Researcher: What surface does this antibody Fv cover on its target, a DUF1653 domain-containing protein from Neisseriaceae?

Target sequence: MSSNETSKPTEGFYIEASFDRIIAKEKKDREGNTYKAYYVGVIVRTEEATSLYQLKTKSPELYTKYKSGDPLRVRVMPRAFKDFLYFTIVE

Starting design: VH: QVQLQQPGADLVRPGVSVKLSCKASGYTFTRAFTNWVKQRPGQGLEWIGMIDNGYGVARLSQKFKDKATLTVDKSSSTAYMQLSSPTSEDSAVYYCARILITRPAMDYWGQGTLVTVSA VL: DIVLTQSPASLTVSLGQRATISCRASKSLQLGDFNLLEWYQQKPGQPPKLLIYRASRLQSGIPARFSGSGSRTDFTLTINPVEADDVATYYCQQSLESPLTFGGGTKLEIK

The two are predicted to dock like this:
């Protein structure tokens, strides 16, 4: 790390939102076996709408620091499957 | 090199508010939380609260909600805790500790400030 | 609030022996496959130092003679072998819910 302690943003997609809650969902693989997937539920408020997003994470333990309504900014990778858009948290 | 620098001691008169400082270096201050922990002489550790250094949003344990106020100064990478209306019950060592947004635990701690509230 | 109960309150062991410290939580600390419990060492006159995070993960720079185990409500810190440098008080801490809470501490001494 250089002596210039300024933080530089990493290029990418970011969501600025209000934290809602950590969500665990039971899912099935292609063989029918169950597994758990974790999401960070966030709320985005614009002039046009209030929207809920579920951001997939491999590290739900990092989000226990937040309470509903707290601001956060997370880097995401947008994914598309057929007609659905979803996001995976990067980091 | 990660450091959280705290003054070693502060002698305080009862009822006179005191503001403790925690100057951070060696990491991106705004991408971390600063935690505050109390330890009375010969006693265990007690979490006071934490502040999101980036957004300035603080959370306090219920016990301390009317006793402590947490703030940050991003330009100096310094977190502060103000103790209001100190009593002898507030005589303790006060630690600051970081939790990086990307990490789950308090991995670096300051050396602590010994606050003594005179009788 | 989640209460963490440590036992024993104090422990005396000989150099080279195993020390075992217990932490019991008032509710499960499990979030999926993760157990959100940390262990800290505090030597006299020093701040706490992180040893173990997520119940069993060794913090960088901590000797491998420290290890953590357990799940849900029952957790253990093991020091094997105990060395003179390990004279300290050990605290568990949960990171599942605000307010963060610590156990009462376990003082380790060498005979």
């Amino acid at each position: 790390m250089s002596s210039n302690e300024t933080s530089k943003p990493t290029e990418g997609f970011y969501i600025e939102a209000s934290f809602d809650r950590i969500i665990a969902k039971e899912k099935k693989d292609r063989e029918g076996n169950t597994y758990k997937a974790y999401y960070v539920g966030v709320i985005v408020r614009t002039e046009e709408a209030t929207s809920l997003y579920q951001l997939k994470t491999k590290s739900p333990e990092l989000y226990t620091k937040y309470k509903s309504g707290d601001p956060l900014r997370v880097r995401v990778m947008p994914r598309a499957f057929k007609d659905f858009l979803y996001f995976t948290i990067v980091e | 090199q990660v450091q959280l620098q705290q003054p070693g001691a502060d002698l305080v008169r009862p009822g006179v508010s005191v503001k403790l400082s925690c100057k951070a270096s060696g990491y991106t201050f705004t991408r971390a939380f600063t935690n505050w922990v109390k330890q009375r002489p010969g006693q265990g550790l007690e979490w006071i609260g934490m502040i999101d250094n980036g957004y300035g949003v603080a959370r306090l344990s219920q016990k301390f909600k009317d006793k402590a106020t947490l703030t940050v100064d991003k330009s100096s990478s310094t977190a502060y805790m103000q103790l209001s209306s100190p009593t002898s019950e507030d005589s303790a060592v006060y630690y600051c500790a970081r939790i990086l947004i990307t990490r789950p635990a308090m991995d670096y701690w300051g050396q602590g400030t010994l606050v003594t509230v005179s009788a | 609030d989640i209460v963490l109960t440590q036992s024993p309150a104090s422990l005396t062991v000989s150099l080279g022996q195993r020390a075992t410290i217990s932490c019991r939580a008032s509710k499960s600390l499990q979030l999926g496959d993760f157990n959100l419990l940390e262990w800290y060492q505090q030597k006299p006159g020093q701040p706490p130092k992180l040893l173990i995070y997520r119940a069993s993960r060794l913090q960088s720079g901590i000797p491998a003679r420290f290890s953590g185990s357990g799940s849900r409500t029952d957790f253990t810190l093991t020091i094997n072998p105990v060395e003179a440098d390990d004279v300290a008080t050990y605290y568990c801490q949960q990171s599942l819910e605000s307010p963060l809470t610590f156990g009462g501490g376990t003082k380790l001494e060498i005979k």

Modeller: It covers a short helix at target P60 to L62, the following loop from T64 to K67, and a strand from D70 to L72. Numbering is sequential along each chain, not an antibody scheme. All structures and effects on binding here are computed judgements of a predicted interface, not measurements.

Researcher: What do heavy-chain F33W, M50E and Y55F do, together with light-chain R54F?

Modeller: F33 packs against target K65 and Y66, M50 grazes K65, Y55 rests on P71 and L72, and R54 forms a salt bridge with E61. The modelled interface deteriorates sharply, leaving no reliable pose. Losing the charge pair may contribute, but the mutations cannot be separated.

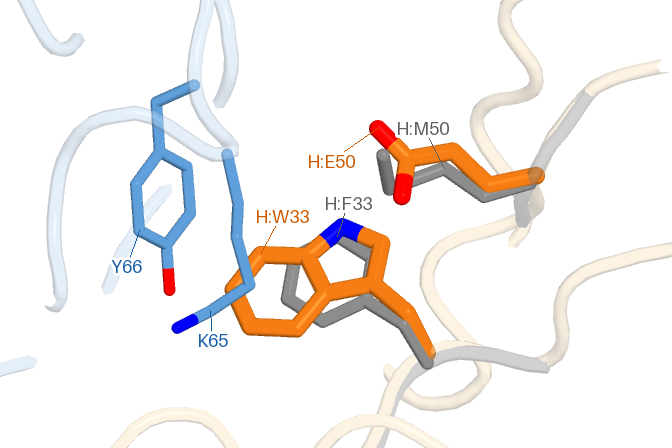
Heavy-chain F33W and M50E on the earlier pose near target K65 and Y66, with old side chains gray, new ones orange and target residues blue. Here and below, any dashes link polar atoms that lie close in one sampled model; the discussion ignores those that don't recur across predictions.

Researcher: And heavy-chain F33L, D52E and R59S with light-chain F34L?

Modeller: F33 lies on target K65 and Y66, D52 brushes Y66 and P71, and F34 meets P60. R59 hydrogen-bonds to the K65 backbone, leans on K67 and pairs with D70. This variant scores far below the start. The binder shifts: S59 hydrogen-bonds to D70 and L34 reaches Y38 as well as P60, but L33 only skims L62, and heavy-chain Y55 leaves P71 and L72. The smaller side chains probably support the central loop poorly.

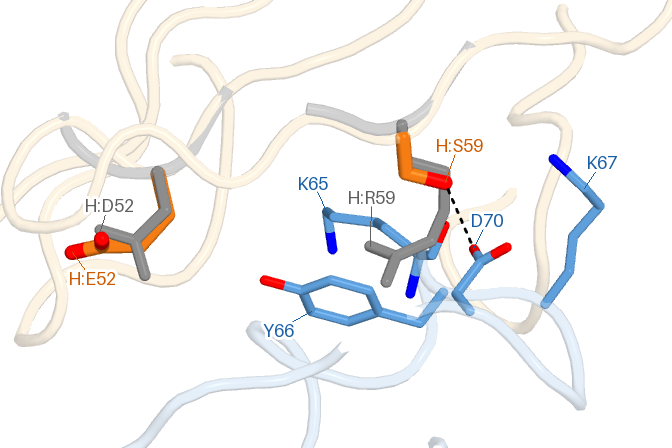
Heavy-chain R59S and D52E near target K65, Y66, K67 and D70, with the old binder on the new pose.

Researcher: What about heavy-chain G26Y and R59G?

Modeller: G26 has no steady contact, while R59 links target K65, K67 and D70. The pair is predicted to be strongly deleterious, with no dependable placement. Glycine has no side chain to replace those links, a likely cause.

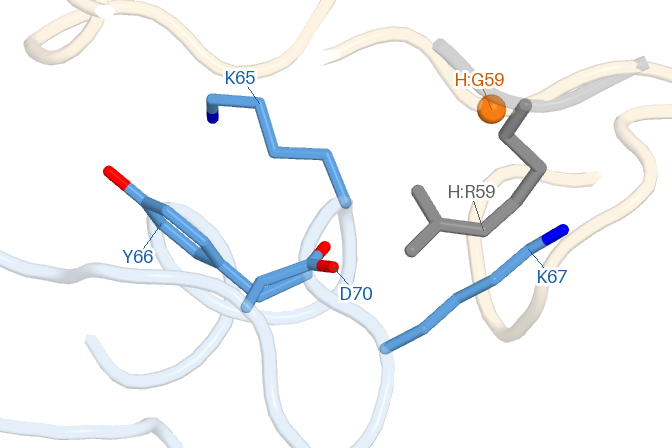
Heavy-chain R59G beside target K65, Y66, K67 and D70.

Researcher: Suppose we make heavy-chain F33D, I101M and R103W, plus light-chain G32I?

Modeller: F33 sits on target K65 and Y66, and the backbone of R103 hydrogen-bonds to K65. I101 grazes L62, K65 and Y66, and G32 grazes Y38. The variant scores far below the start and finds no clear pose. Aspartate might attract a lysine, but it lacks a ring's packing surface, which may matter more.

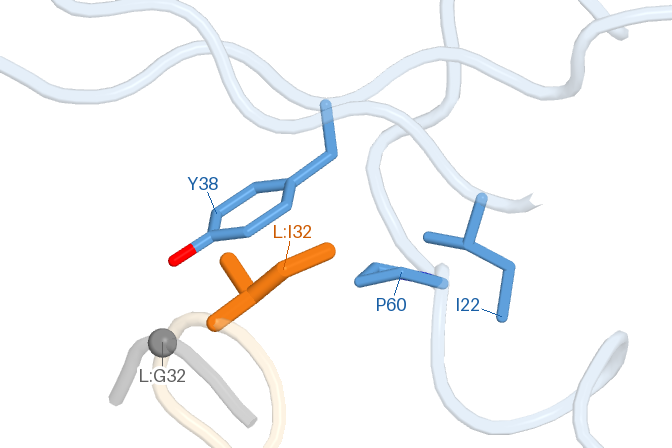
Light-chain G32I on the earlier pose, near target I22, Y38 and P60.

Researcher: How do heavy-chain G26A, R59Y and R103E fare with light-chain L96Q?

Modeller: G26 makes no lasting contact, R59 holds target K65, K67 and D70, R103 bonds to K65 through its backbone, and L96 brushes T64. The modelled interface improves, making this the best design so far. In a shifted pose, Y59 packs against Y66, D70 and P71 and hydrogen-bonds to the P71 backbone. Heavy-chain Y55 gains E16 and R73, and heavy-chain T102 gains E91, although some packing on K65, Y66 and P71 is lost. A26, E103 and Q96 only graze the target. Tyrosine's ring and hydroxyl plausibly suit the junction of loop and strand, but no mutation is tested alone.

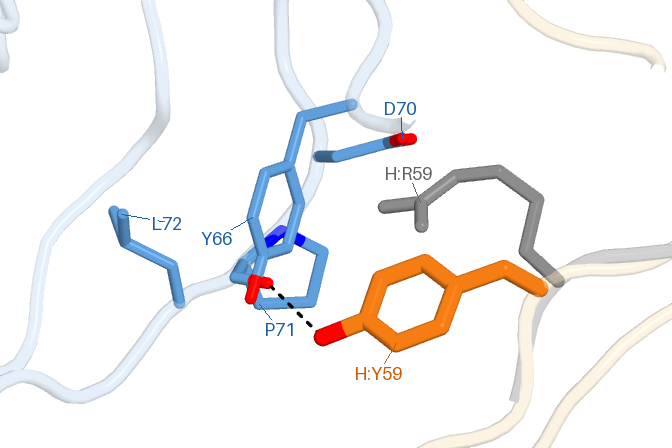
Heavy-chain R59Y near target Y66, D70, P71 and L72, with the old binder on the new pose.

Researcher: Building on that design, what about heavy-chain Y55E and light-chain F34M?

Modeller: Y55 now spans target E16, P71, L72 and R73, and F34 covers P60 and E61. The modelled interface deteriorates badly, with no settled pose. Both rings disappear, and the new glutamate may be repelled by E16 even with R73 nearby.

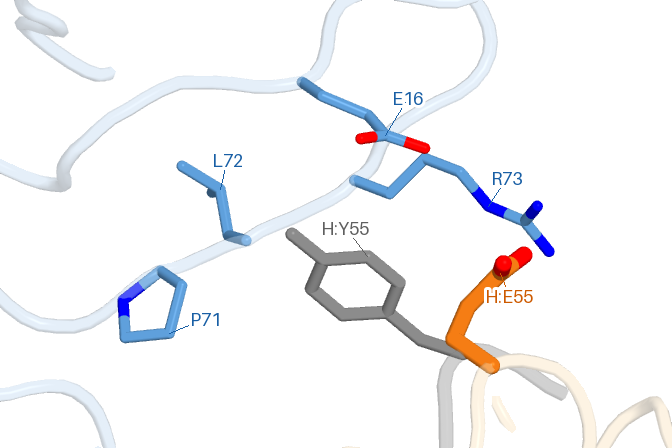
Heavy-chain Y55E on the earlier pose, near target E16, P71, L72 and R73.

Researcher: And heavy-chain Y59G with light-chain E97K?

Modeller: Y59 contacts target Y66, D70 and P71, whereas E97 just brushes T64. The combination is predicted to be highly deleterious, and the binder's position becomes uncertain. Removing both the ring and its hydrogen bond seems the likelier cause, though the charge reversal could contribute.

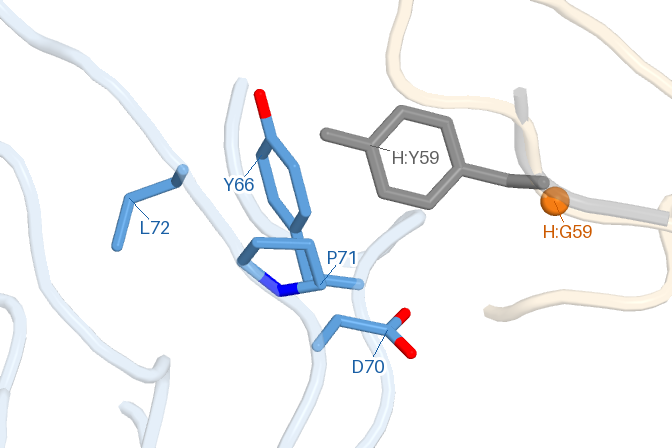
Heavy-chain Y59G on the earlier pose, near target Y66, D70, P71 and L72.

Researcher: What happens with heavy-chain Y27R, G54R, E103M and P104L?

Modeller: P104 packs on target L62. The others touch lightly: Y27 at N4 and E5, G54 at R73, and E103 at L62. This scores far below the best design so far, without a credible pose. A new arginine beside target R73 could bring crowding and repulsion.

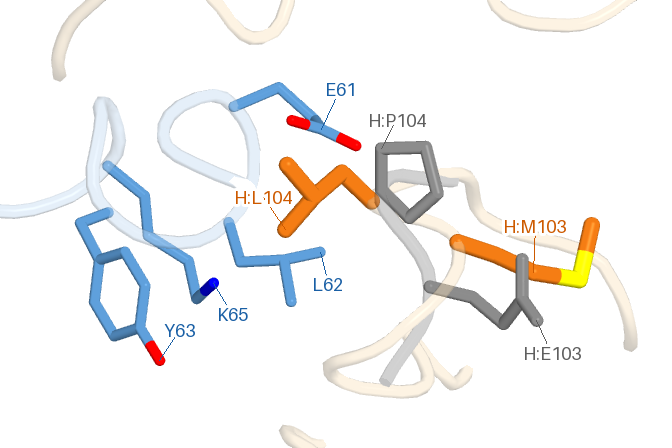
Heavy-chain P104L and E103M on the earlier pose, near target E61, L62, Y63 and K65.

Researcher: How about heavy-chain Y27H and light-chain L31F?

Modeller: Y27 skims target N4 and E5, and L31 nestles against I22 and P60. The modelled interface deteriorates severely, and no pose is trustworthy. Phenylalanine keeps the hydrophobic character, so its bulk and rigidity may be the difficulty.

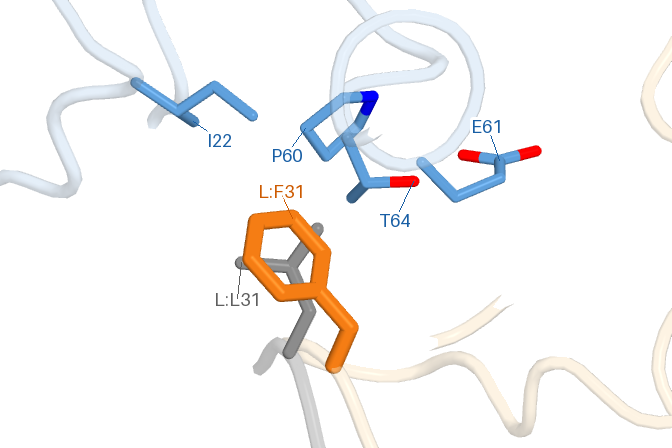
Light-chain L31F near target I22, P60, E61 and T64.

Researcher: What if heavy-chain Y59R restores the arginine, alongside light-chain Q96G?

Modeller: Y59 rests on target Y66, D70 and P71, and Q96 grazes T64. The variant scores below the best design so far. R59 regains K67 and the D70 salt bridge, and G96 still grazes T64. As the pose shifts, heavy-chain Y55 trades packing on E16 and R73 for a hydrogen bond to E16, and heavy-chain T102 leaves E91. This suggests that tyrosine at 59 positions the binder better than the salt bridge does, with Q96G as a caveat.

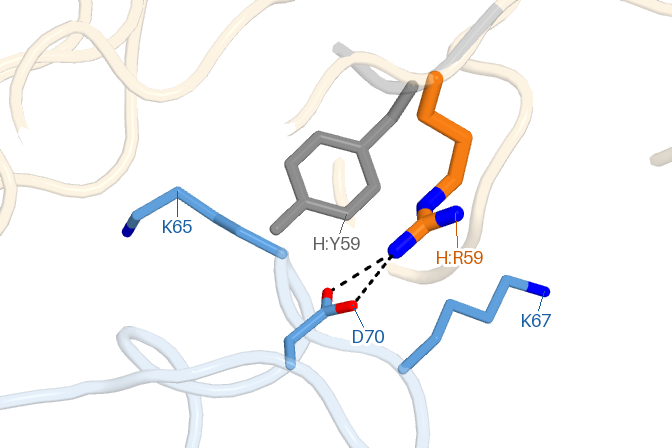
Heavy-chain Y59R near target K65, K67 and D70, with the old binder on the new pose.

Researcher: What comes of heavy-chain R31H, F33M, V57I and P104A?

Modeller: F33 presses on target K65 and P104 on L62, while R31 brushes E91 and V57 brushes P71. Together they are predicted to be strongly deleterious, giving no reliable pose. Every replacement of F33 so far accompanies a steep drop, hinting that its ring fits closely against the lysine's carbon chain.

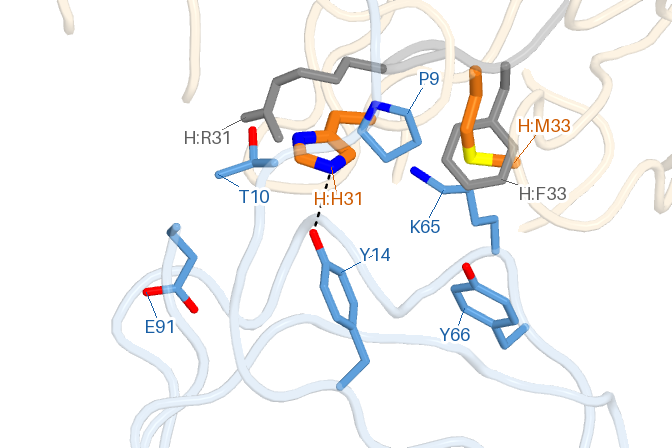
Heavy-chain R31H and F33M near target Y14, K65, Y66 and E91.

Researcher: And heavy-chain Y27L and Y55D, with light-chain F34Y and S95H?

Modeller: Y27 grazes target N4 and E5, and Y55 covers E16, P71, L72 and R73. F34 lies on P60 and E61, and the S95 backbone hydrogen-bonds to T64. The result scores far below the best design so far, with no clear placement. Short, charged aspartate probably cannot cover the proline and leucine as a ring does.

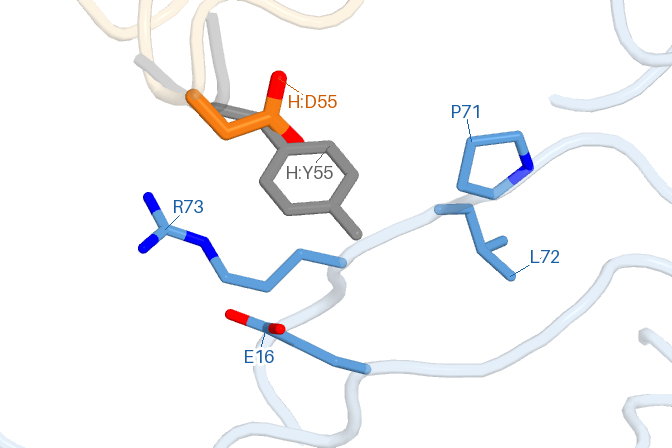
Heavy-chain Y55D on the earlier pose, near target E16, P71, L72 and R73.

Researcher: What about heavy-chain Y55R with light-chain L31I, D33N and S98P?

Modeller: Y55 lies across target E16, P71, L72 and R73. L31 meets I22 and P60, D33 skims Y38, and S98 packs on K67. The modelled interface deteriorates greatly, and no convincing pose emerges. Arginine may be repelled by R73, while proline could distort the binder's loop beside K67.

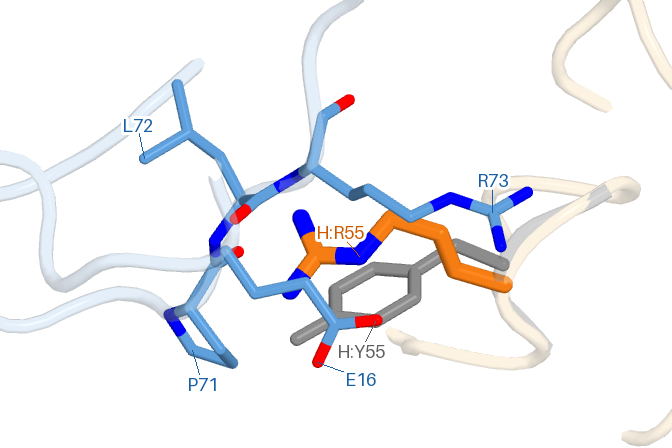
Heavy-chain Y55R on the earlier pose, near target E16, P71, L72 and R73.

Researcher: How do heavy-chain N53P, Y55F and Y59R do with light-chain Q96L?

Modeller: N53 has no steady contact, and Q96 brushes target T64. Y55 and Y59 flank P71, covering the strand between them. The set is predicted to be very deleterious, leaving the pose unresolved. Y59R already featured in a lower-scoring variant, and proline may strain the loop carrying position 55, so this says little about Y55F.

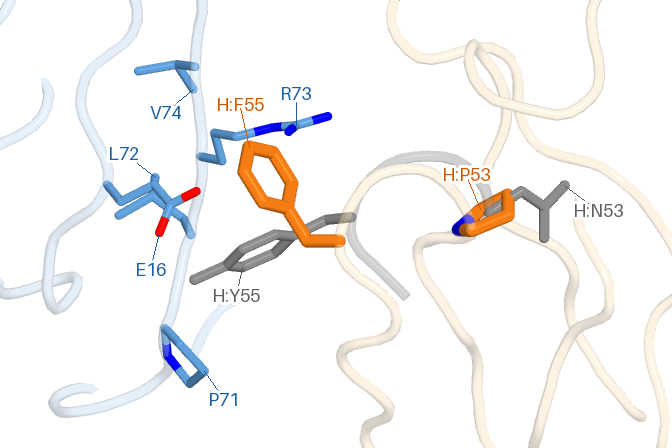
Heavy-chain Y55F and N53P on the earlier pose, near target E16, P71, L72, R73 and V74.

Researcher: And heavy-chain Y55H with light-chain L36M?

Modeller: Y55 contacts target E16, P71, L72 and R73, and L36 contacts E61 and T64. This variant scores far below the best design so far. H55 retains only R73, and M36 only E61. Other binder residues gain packing on E61, while heavy-chain T102 loses E91. Histidine's smaller, more polar ring seems to cover too little of the strand.

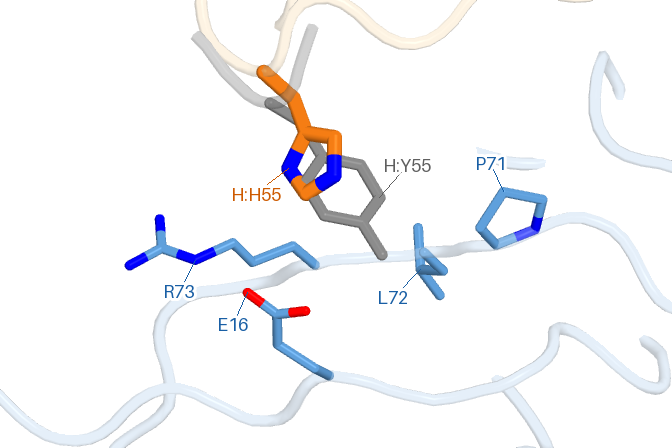
Heavy-chain Y55H beside target E16, P71, L72 and R73.

Researcher: What about heavy-chain Y55F and P104V?

Modeller: Y55 packs on target E16, P71, L72 and R73, and P104 on L62. The pair is predicted to be beneficial and becomes the best design so far. F55 keeps all those partners, suggesting that the hydroxyl is dispensable, and V104 packs on E61 instead of L62. Heavy-chain V57 settles onto P71 and light-chain L31 onto E61, while packing on E91 and I22 and that of light-chain F34 on P60 is lost. Valine may fit the helix better, but the credit is shared, and the earlier variants containing Y55F scored poorly.

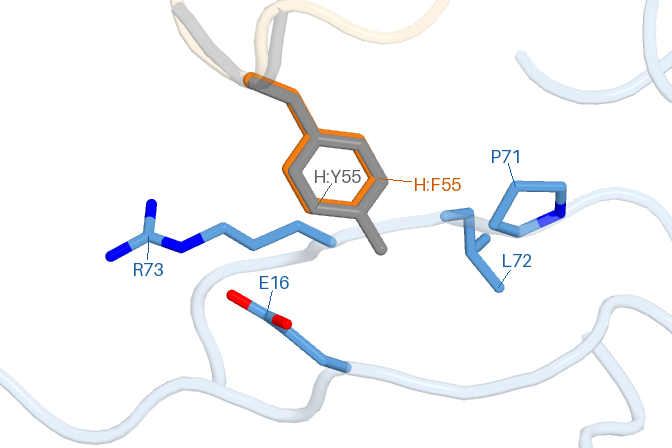
Heavy-chain Y55F beside target E16, P71, L72 and R73.

Researcher: From that design, what do heavy-chain T28S and light-chain G32S do?

Modeller: T28 packs on target T6, and G32 grazes Y38. The modelled interface deteriorates sharply. S32 packs on Y38 and hydrogen-bonds to it, including through its own backbone, but S28 merely brushes E5 and heavy-chain F55 loses L72. The lost packing may outweigh the new bonds, though the contacts do not fully explain so large a drop.

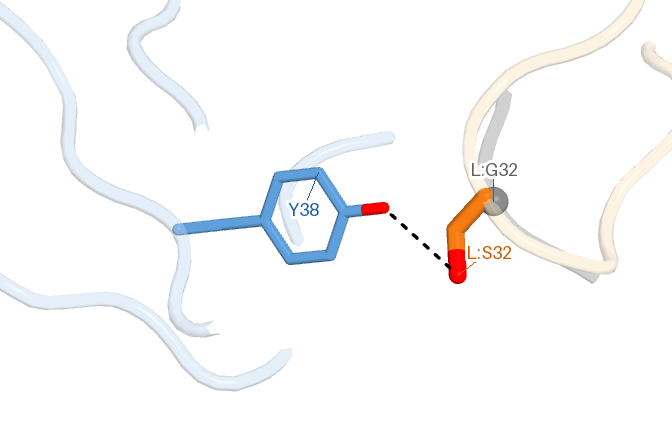
Light-chain G32S beside target Y38.

Researcher: And heavy-chain F29T and V57I, with light-chain G32F and L36Y?

Modeller: F29 skims target S3 and G32 skims Y38, while V57 rests on P71 and L36 on E61 and T64. The variant scores far below the best design so far and has no dependable pose. Larger side chains may crowd the interface, and removing F29 could disturb its own loop.

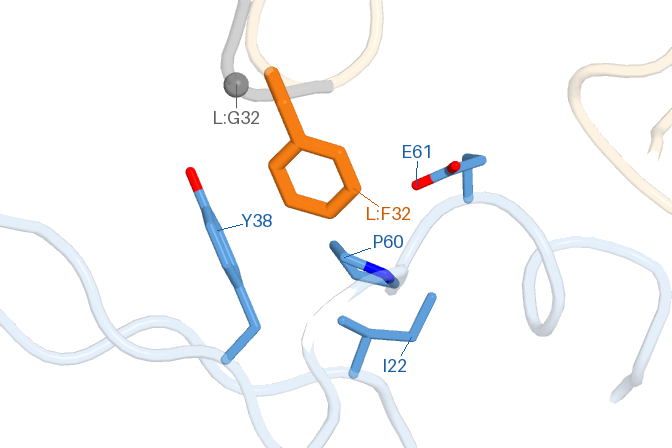
Light-chain G32F near target I22, Y38, P60 and E61.

Researcher: Which design comes out best overall?

Modeller: The one carrying heavy-chain G26A, Y55F, R59Y, R103E and P104V with light-chain L96Q. It scores far above the start, and its interface is predicted with confidence.

Final design: VH: QVQLQQPGADLVRPGVSVKLSCKASAYTFTRAFTNWVKQRPGQGLEWIGMIDNGFGVAYLSQKFKDKATLTVDKSSSTAYMQLSSPTSEDSAVYYCARILITEVAMDYWGQGTLVTVSA VL: DIVLTQSPASLTVSLGQRATISCRASKSLQLGDFNLLEWYQQKPGQPPKLLIYRASRLQSGIPARFSGSGSRTDFTLTINPVEADDVATYYCQQSQESPLTFGGGTKLEIK

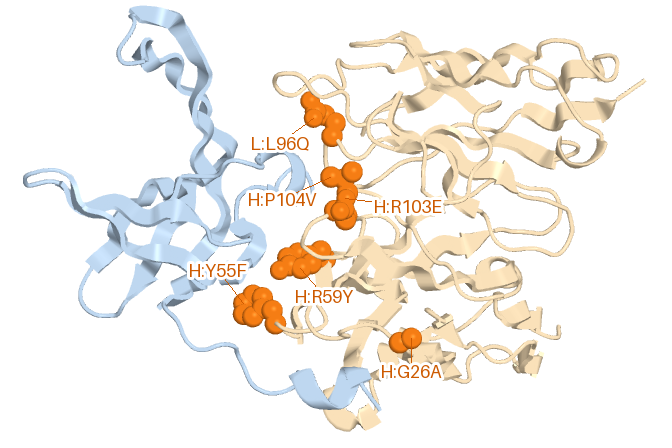
The whole final complex, with the target pale blue, the binder pale orange and side chains that differ from the start as orange spheres.

Researcher: So what does this target want from a binder?

Modeller: The predictions favor aromatic rings on either side of target P71. Heavy-chain 55 suits phenylalanine or tyrosine, spread over E16, P71, L72 and R73. Heavy-chain 59 suits tyrosine, packing on Y66, D70 and P71 and bonding to the P71 backbone, with V57 close by. Heavy-chain F33 and M50 give target K65 a hydrophobic surface, and heavy-chain T28 meets T6.

At the helix, they favor surrounding target E61 with light-chain L31, F34 and L36 and heavy-chain V104, while light-chain R54 supplies the opposite charge. Light-chain S95 bonds to T64 through its backbone, and light-chain S98 rests on K65 and K67.

They argue against charged residues or histidine at heavy-chain 55, glycine, serine or a return to arginine at heavy-chain 59, and replacing heavy-chain F33, light-chain F34 or light-chain G32. Every variant combines mutations, so each of these preferences remains an inference.